A binder for this site on the rhodanese domain-containing protein from Bacilli has to satisfy several kinds of chemistry at once. An exposed strand offers backbone hydrogen bonds and nonpolar side chains, while the helices and loops around it carry charges of both signs. The binder here is a nanobody, and each variant is compared with the best design so far. All structures and outcomes are computed, and none has been measured in a laboratory.

Target sequence: MTLKVISPKALDEKLQNNDPIFLLDVRAEEKYNDYHITDPNIKNQNIPKNIIFDLEENGEEGLQSLPKSSEIVITCTTGNSARKCAEILSKKDYHVTLLDGGITAWKEYIDTKPKHKDR

Starting nanobody: QVQLQESGGGLVQPGGSLRLSCAASGFTFSYYSMNWVRQAPGEGREWVSSIGGHSSFTYYADSVKGRFTIARDNVKNTLYLLMDSLKSDDTAVYYCARSEYFQVGSLYGFASWGQGTQVTVSS

The two are predicted to dock like this:
Amino acid sequence: MTLKVISPKALDEKLQNNDPIFLLDVRAEEKYNDYHITDPNIKNQNIPKNIIFDLEENGEEGLQSLPKSSEIVITCTTGNSARKCAEILSKKDYHVTLLDGGITAWKEYIDTKPKHKDR
Amino acid sequence: QVQLQESGGGLVQPGGSLRLSCAASGFTFSYYSMNWVRQAPGEGREWVSSIGGHSSFTYYADSVKGRFTIARDNVKNTLYLLMDSLKSDDTAVYYCARSEYFQVGSLYGFASWGQGTQVTVSS
């Protein structure tokens, strides 16, 4: 019960404040290459969800790029797969925060946010 | 001005049902996670349930799973808590709270709060 959740608005505010963000996208590589969240303050990593689902059988070899001591914001298309991955990673003592509503919610927020007040 | 107004509390018998509402104004409702928290007499505040801004995720305390349902209507800017199979242990003041950020199982990140609505479960 340690799952943290962040809204697209809160994520954008962190980026506008130049806070460094580690963002994990658990979609398939093809979807990631077509579109993913980018910003000068984001360090991106794509690890497809099946690697994380199989973690107990395959070990943590595919996860060496993930920080253990700092926050990982995790996302997928709508957030359901990212939630499942976040639960698994939290049991392995990673500090994960789920992006609420995933890429879909992010795109909607960016398309609709006030441009002069909130950036 | 951010405003949250709870309603729908009352006196109910064990096994009964209530629907709480929380009317929100002064902010873009869909941008925020919304939360229910309760405080029983003489107790600290206890996290009850949370829902993401796009209703893609709902979370419940173990003590209410299967009995309570959180929902939101982003057109009407209203948060709901549907409470079924009420027990005396559910007697509390129920608050809604806004967050951009929350941790399941805790009050972390809850910033704007309503004034609360009383729920009393008594035979």
């Amino acid at each position: 019960m340690t799952l943290k959740v962040i809204s697209p608005k809160a994520l954008d505010e962190k980026l506008q404040n130049n806070d460094p963000i580690f963002l994990l996208d658990v979609r398939a590589e093809e979807k990631y290459n077509d579109y993913h969240i980018t910003d000068p303050n984001i360090k991106n990593q794509n690890i497809p969800k099946n690697i994380i689902f199989d973690l107990e059988e395959n070990g943590e070899e595919g996860l060496q790029s993930l920080p253990k001591s700092s926050e990982i914001v995790i996302t997928c298309t709508t957030g359901n797969s990212a939630r499942k991955c976040a639960e698994i990673l939290s049991k392995k003592d990673y500090h994960v925060t789920l992006l609420d509503g995933g890429i879909t919610a992010w795109k909607e927020y960016i398309d609709t946010k006030p441009k002069h007040k909130d950036r | 001005q951010v405003q949250l107004q709870e309603s729908g509390g009352g006196l109910v018998q064990p096994g009964g049902s209530l629907r709480l509402s929380c009317a929100a104004s002064g902010f873009t409702f869909s941008y925020y996670s919304m939360n229910w928290v309760r405080q029983a007499p003489g107790e600290g505040r206890e996290w009850v349930s949370s829902i993401g801004g796009h209703s893609s995720f709902t979370y419940y305390a173990d003590s209410v799973k299967g009995r309570f349902t959180i929902a939101r209507d982003n057109v009407k800017n209203t948060l709901y808590l549907l409470m079924d199979s009420l027990k005396s242990d559910d007697t509390a003041v129920y608050y809604c709270a806004r967050s951009e950020y929350f941790q399941v199982g805790s009050l972390y990140g809850f910033a704007s709060w309503g004034q609360g609505t009383q729920v009393t479960v008594s035979s």

Residues are numbered sequentially along each chain, not by an antibody scheme. In the starting model, the nanobody's third binding loop, CDR3, pairs its backbone with target Leu3, Val5 and Ser7. CDR1 rests against target Lys9 and Tyr109, and CDR2 reaches target Asp100 and the region around Gly79.

## Step 1: Phe102 to Ser

Predicted affinity decreases when Phe102 in CDR3 is swapped to Ser. The phenylalanine both shares a backbone hydrogen bond with target Val5 and packs against it, whereas the serine variant cannot be placed on the target with confidence. Serine has the same backbone groups, so the missing nonpolar ring is the likely cause.

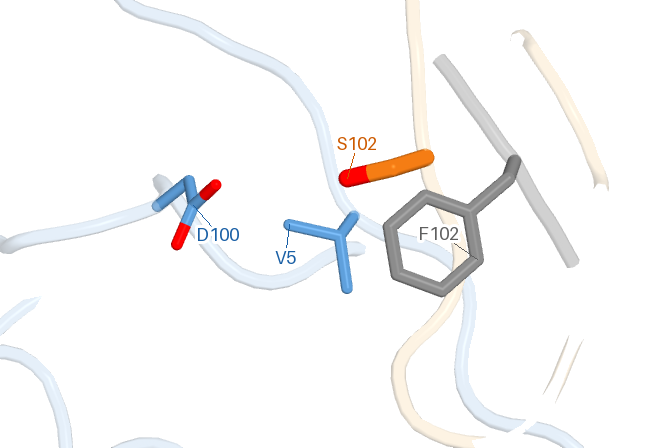
Phe102 to Ser near target Val5 and Asp100, with the old side chain gray, the new one orange and target residues blue. Here and below, any dashes link polar atoms that lie close in one sampled model; the discussion ignores those that don't recur across predictions.

## Step 2: Tyr101 to Arg

The Tyr101 to Arg swap seems to hurt predicted binding badly. This CDR3 tyrosine lies against target Ile6, and with arginine no reliable complex emerges. A long, positive side chain may be a poor match for a part of the target that already carries several lysines.

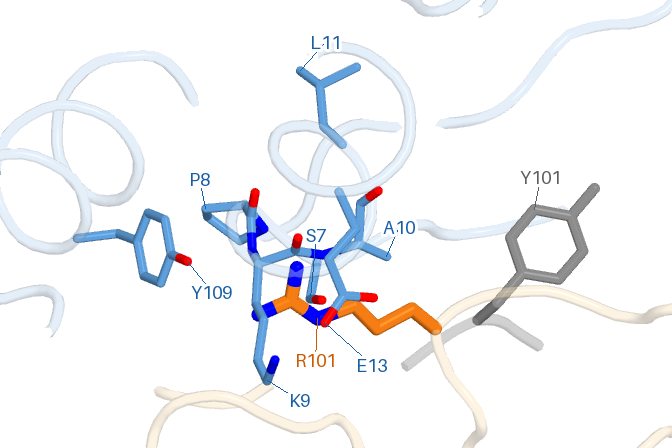
Tyr101 to Arg, laid onto the earlier design's pose, with target Ser7, Lys9, Ala10 and Glu13.

## Step 3: Tyr31 to Leu

With Tyr31 changed to Leu, predicted binding goes down. The CDR1 tyrosine packs against target Lys9 and Tyr109, and the model leaves the variant's position uncertain. Leucine is nonpolar but shorter and branched, so it probably cannot replace a flat ring against these two helix residues.

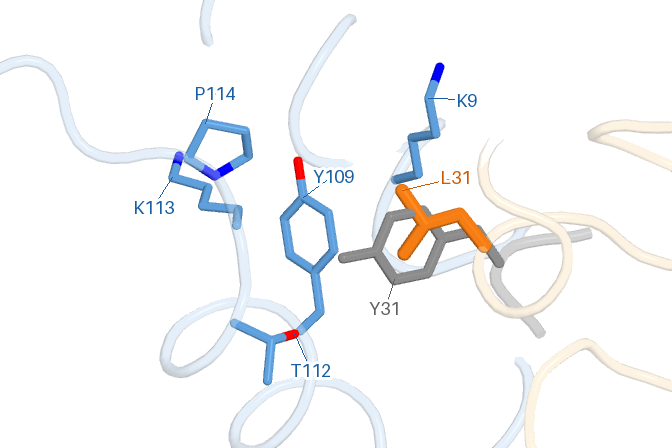
Tyr31 to Leu beside target Lys9, Tyr109 and Thr112.

## Step 4: Phe57 to Tyr

After Phe57 to Tyr, the binder is predicted to hold the target more loosely than the starting design does. The CDR2 phenylalanine sits on target Gly79 and Asn80, while the variant has no dependable placement. Tyrosine adds only a hydroxyl, which may crowd the contact or be buried without a hydrogen-bond partner.

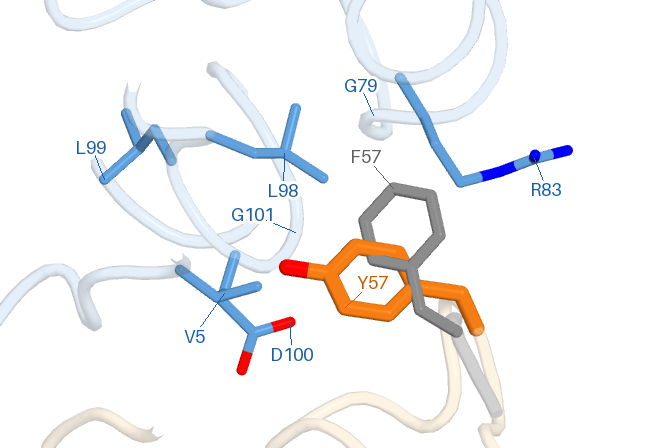
Phe57 to Tyr among target Val5, Gly79, Arg83 and Leu98.

## Step 5: Gly52 to Asn

Computed affinity decreases sharply following Gly52 to Asn. The CDR2 glycine only grazes target Asp100, and the asparagine variant gives no trustworthy structure to explain the loss. One possibility is that a polar amide is costly to bury at this spot.

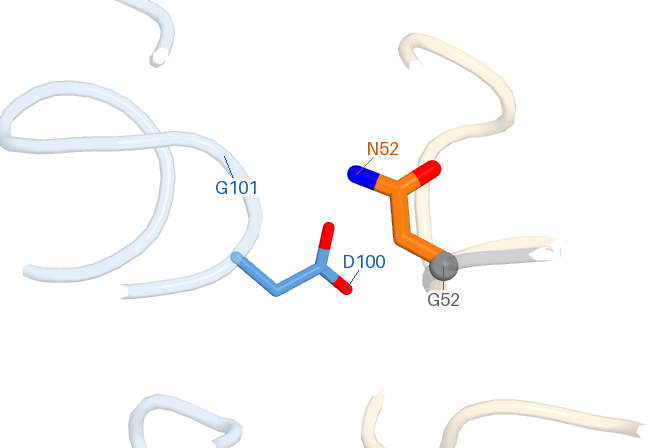
Gly52 to Asn, laid onto the earlier design's pose, near target Asp100 and Gly101.

## Step 6: Tyr32 to Lys

Swapping Tyr32 to Lys appears to do severe harm to modelled binding. The CDR1 tyrosine leans on target Lys9, and the variant is no longer confidently docked. A ring can cover the hydrocarbon stem of a lysine, whereas a second lysine would be expected to repel it.

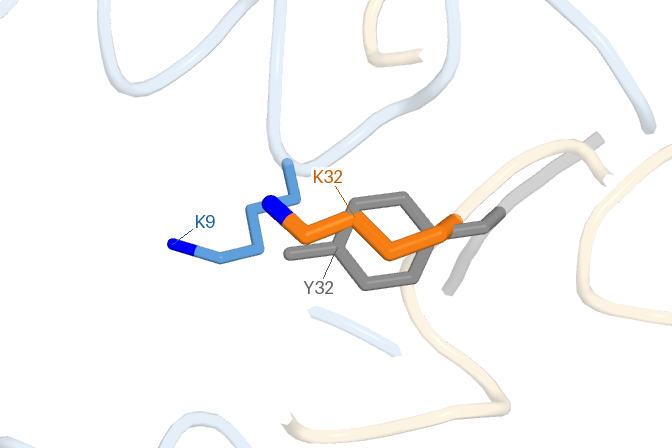
Tyr32 to Lys next to target Lys9.

## Step 7: Tyr101 to His

With Tyr101 changed to His, predicted binding goes up. Both rings pack against target Ile6, so the contacts do not explain the gain, although they suggest that a smaller, polar side chain is enough here. His101 is carried forward in the best design so far.

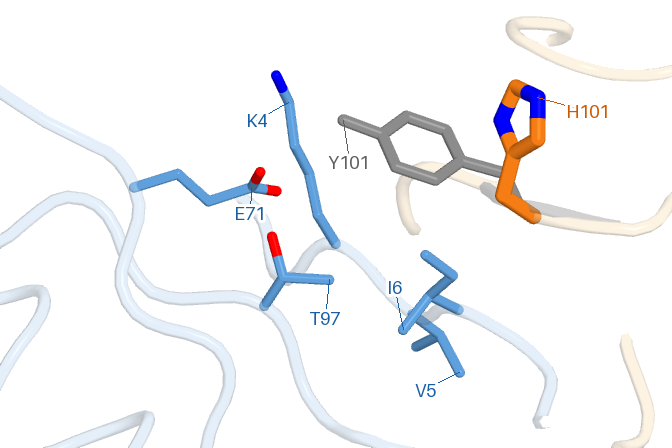
Tyr101 to His with target Lys4, Ile6 and Glu71.

## Step 8: Glu100 to Tyr

After Glu100 to Tyr, the binder is expected to grip far more loosely than the best design so far. This CDR3 glutamate hydrogen-bonds through its backbone to target Ser7 and forms a salt bridge with target Lys9, despite lying near the like charge of target Glu13. The variant cannot be positioned reliably. Loss of the salt bridge, the bulk of the ring or both may be responsible.

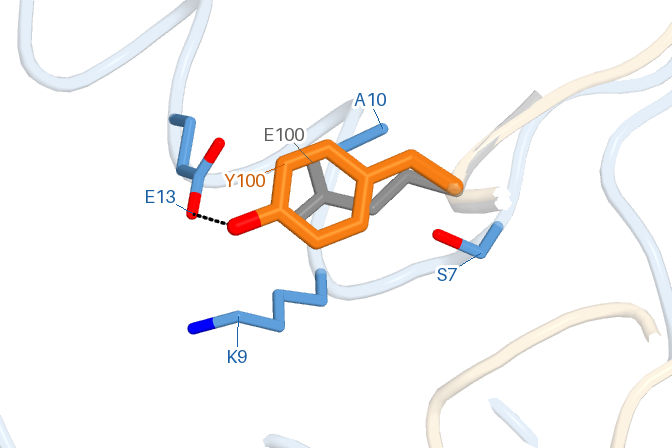
Glu100 to Tyr near target Ser7, Lys9, Ala10 and Glu13.

## Step 9: Tyr31 to Leu alongside His101

Predicted affinity decreases steeply when Tyr31 to Leu is made in the design carrying His101. Here the tyrosine packs against target Lys9 and Tyr109 and also hydrogen-bonds to the backbone and side chain of target Thr112. Leucine again leaves the complex uncertain. Its side chain cannot make those bonds, which may account for the larger penalty this time.

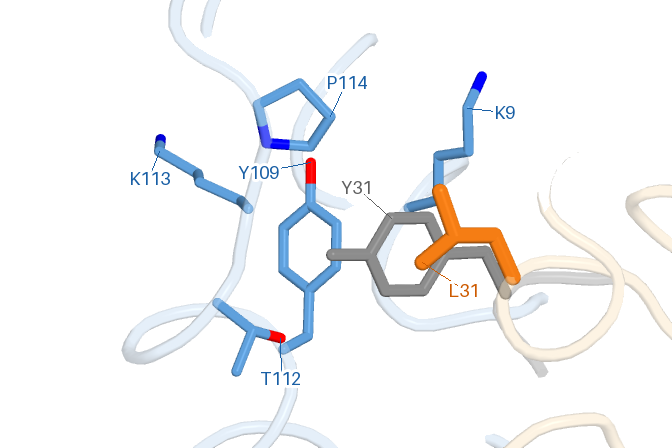
Tyr31 to Leu with target Lys9, Tyr109, Thr112 and Lys113.

## Step 10: Tyr59 to Gln

The Tyr59 to Gln swap seems to weaken computed binding. The CDR2 tyrosine covers target Leu3 and Val5, but glutamine only brushes target Met1 and Leu3. Elsewhere, binder Tyr31 and Tyr32 lose their packing on target Lys9, and binder Phe57 trades target Gly79 for Leu3. New hydrogen bonds from binder Ser33 to target Asp100 apparently do not make up for the lost packing.

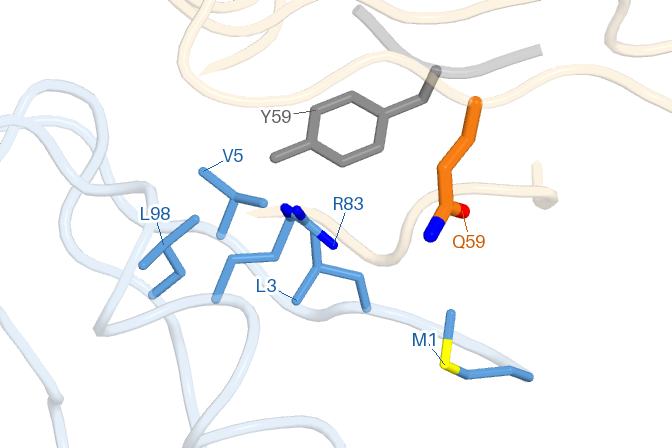
Tyr59 to Gln near target Met1, Leu3 and Val5.

## Step 11: Ser56 to Gly

With Ser56 changed to Gly, predicted binding goes up by a large margin. Neither residue makes steady contact with the target, but their CDR2 neighbours gain backbone hydrogen bonds: His54 and Ser55 to target Asp100, and Thr58 to target Arg83. Glycine allows backbone angles that other residues disfavor, so it plausibly lets the loop settle into a better shape. Gly56 joins His101 in the best design so far.

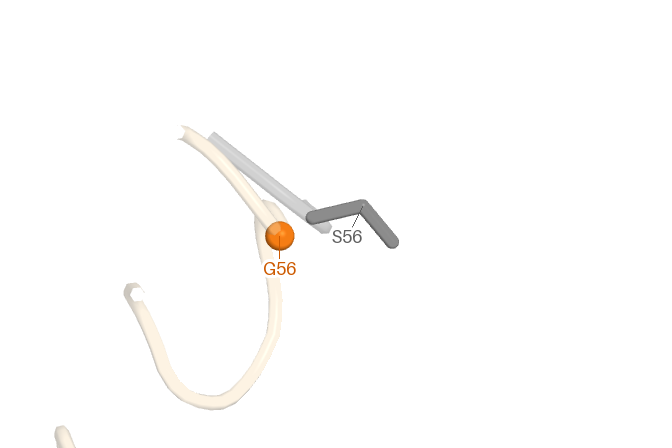
Ser56 to Gly, with no target residue close enough to be drawn.

## Step 12: His101 to Glu

After His101 to Glu, the binder is predicted to hold on more tightly than the best design so far. Packing against target Ile6 persists, so the gain may come from charge, with target Lys14 nearby. That reading also fits the poor result for arginine at this position. Glu101 replaces His101 and is carried forward with Gly56.

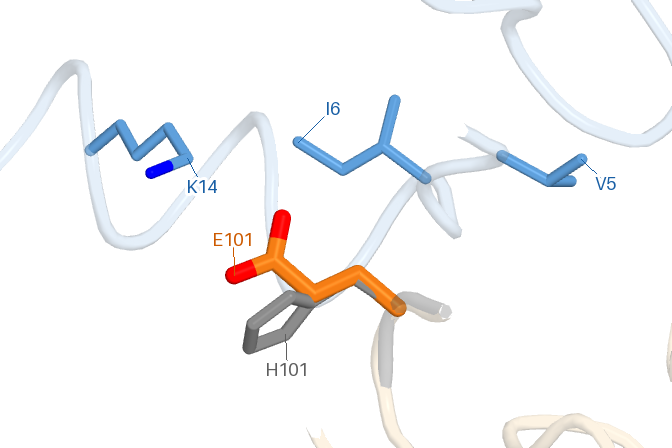
His101 to Glu beside target Val5, Ile6 and Lys14.

## Step 13: Gly52 to Leu

Modelled affinity is roughly maintained following Gly52 to Leu. Leucine packs against target Val5 and Asp100, where glycine hardly made contact, so there is room for a side chain. Binder Tyr59 gains target Leu3, and binder Glu100 shifts its packing from target Lys9 to Ala10. However, binder Tyr108 loses target Lys4, and binder Glu101 comes near the like charge of target Glu71. These effects may cancel, and Gly52 stays.

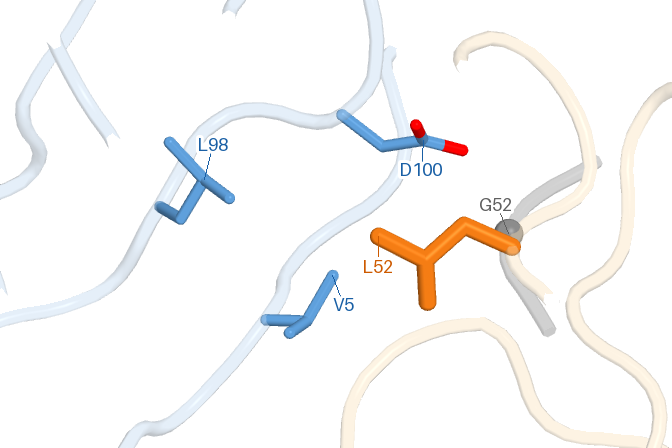
Gly52 to Leu with target Val5, Leu98 and Asp100.

## Step 14: Phe102 to Gly

The Phe102 to Gly swap appears very damaging to predicted binding. The backbone hydrogen bond with target Val5 survives, but the packing against that valine disappears. Binder Thr58 also loses its bond to target Arg83, and binder Tyr108 its contact with target Lys4. Together with the serine result, this suggests that strand pairing needs a substantial side chain to support it.

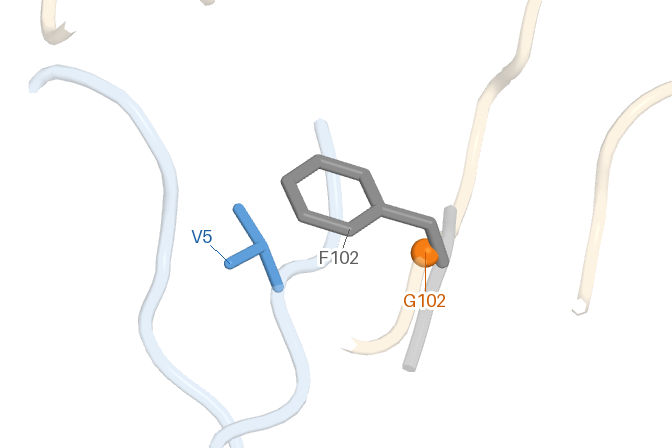
Phe102 to Gly next to target Val5.

## Step 15: Ser55 to Tyr

With Ser55 changed to Tyr, predicted binding stays about level. The serine's backbone and side-chain hydrogen bonds to target Asp100 give way to ring packing on target Thr104 and Ala105. Binder His54 loses its own bond to Asp100 and its packing on target Pro8 and Ala105, but packs against and hydrogen-bonds to target Glu108. Binder Tyr31 adds a bond to the backbone of target Lys113. The exchange looks even, and Ser55 is retained.

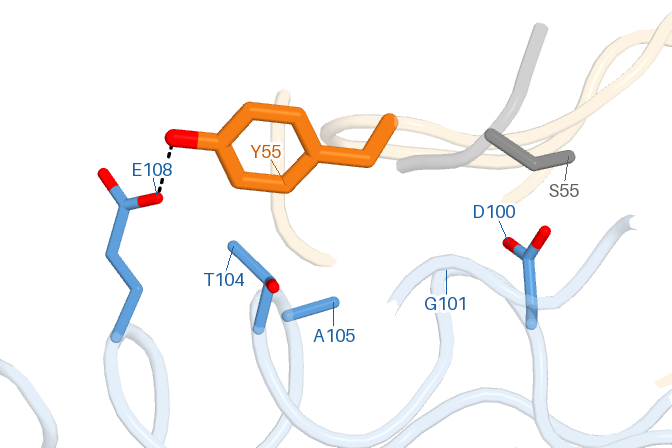
Ser55 to Tyr near target Asp100, Thr104, Ala105 and Glu108.

## Step 16: Ser55 to Lys

After Ser55 to Lys, the modelled hold on the target is looser than in the best design so far. Binder positions 54 and 55 again lose their hydrogen bonds to target Asp100, and lysine packs only against target Thr104. Binder His54 trades target Pro8 for Glu108, and binder Glu100 stops packing on target Lys9. Lysine seems to pay much the same price as tyrosine while recovering less.

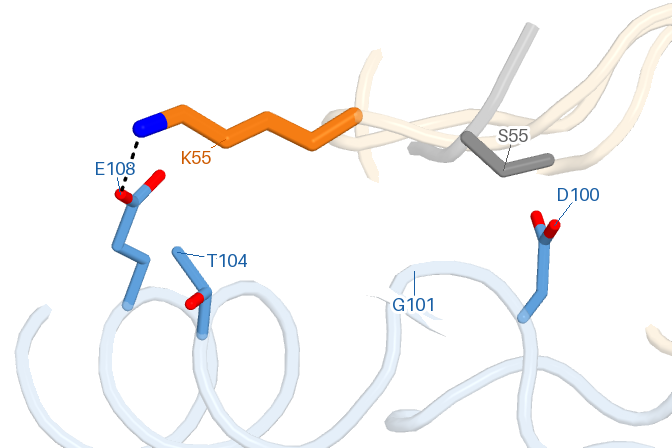
Ser55 to Lys near target Asp100, Thr104 and Glu108.

## Step 17: Gly52 to Phe

Predicted affinity increases following Gly52 to Phe. In place of glycine's marginal contact, the ring packs against target Leu3, Val5 and Asp100. Binder Tyr32 gains a hydrogen bond to target Lys9, binder Tyr59 gains target Leu3, and binder Glu100 moves its packing from target Lys9 to Ala10. Hydrogen bonds from binder Tyr31 to target Thr112 and binder Thr58 to target Arg83 are lost.

Phenylalanine reaches Leu3 where leucine does not, so wider nonpolar coverage may be the advantage. Polar asparagine's result fits, although it comes from an earlier design. Phe52 is carried forward.

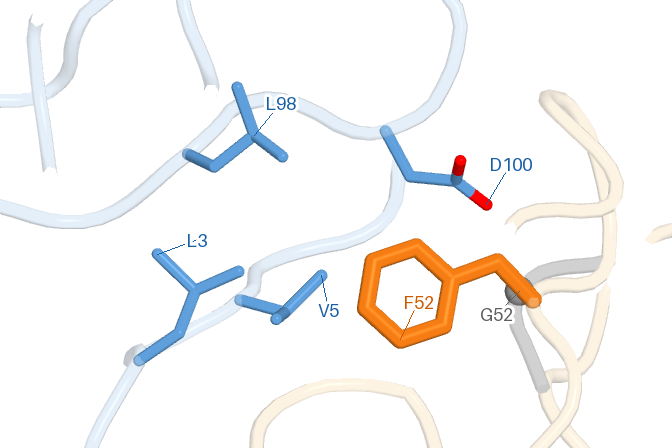
Gly52 to Phe among target Leu3, Val5, Leu98 and Asp100.

## Step 18: Tyr31 to Trp

The Tyr31 to Trp swap seems to make little difference to computed binding. Tryptophan keeps the packing on target Lys9 and Tyr109 and adds target Lys113, while binder Val104 loses contact with target Met1. Set against leucine, this suggests that an aromatic face matters and extra size adds little. Tyr31 stays.

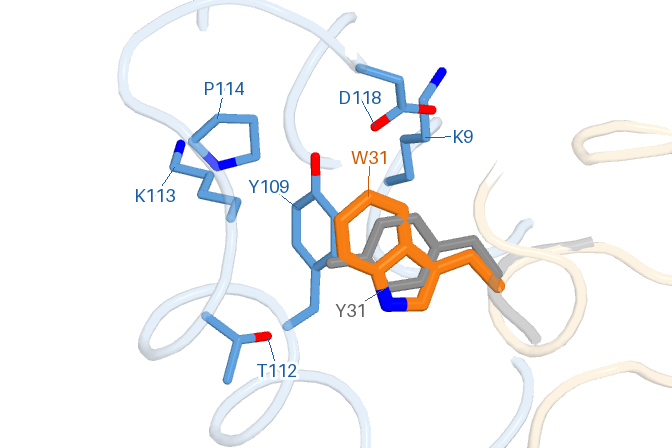
Tyr31 to Trp with target Lys9, Tyr109 and Lys113.

## The final design and what the target favors

The best design overall carries Gly52 to Phe, Ser56 to Gly and Tyr101 to Glu, and is predicted to bind far better than the start, with a confidently modelled interface.

Final nanobody: QVQLQESGGGLVQPGGSLRLSCAASGFTFSYYSMNWVRQAPGEGREWVSSIFGHSGFTYYADSVKGRFTIARDNVKNTLYLLMDSLKSDDTAVYYCARSEEFQVGSLYGFASWGQGTQVTVSS

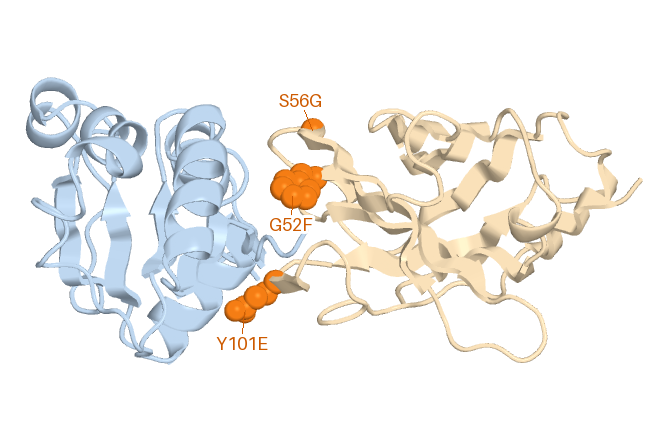
The whole final complex, with the target pale blue, the binder pale orange and the side chains that differ from the start as orange spheres.

The predictions favor a CDR3 that runs along the target's exposed strand, with binder Glu100, Phe102 and Val104 pairing backbones with target Ser7, Val5 and Leu3. Position 102 does best with a large nonpolar ring over Val5. Glutamate is favored at binder positions 100 and 101, which form salt bridges with target Lys9 and Lys14 in the final model, even though target Glu13 and Glu71 lie close.

In CDR1, the predictions favor aromatic rings at positions 31 and 32 against target Lys9, with either tyrosine or tryptophan at 31. In CDR2, they favor phenylalanine at 52 and tyrosine at 59 over the nonpolar patch around target Leu3, and phenylalanine at 57 by target Gly79. Glycine at 56 appears to help its neighbours hydrogen-bond to target Asp100, while position 55 accepts either a hydrogen-bonding serine or a packing tyrosine.

The predictions argue against positive side chains at binder positions 32, 55 and 101, polar amides at 52 and 59, tyrosine at 57 or 100, and removal of the ring at 31 or 102.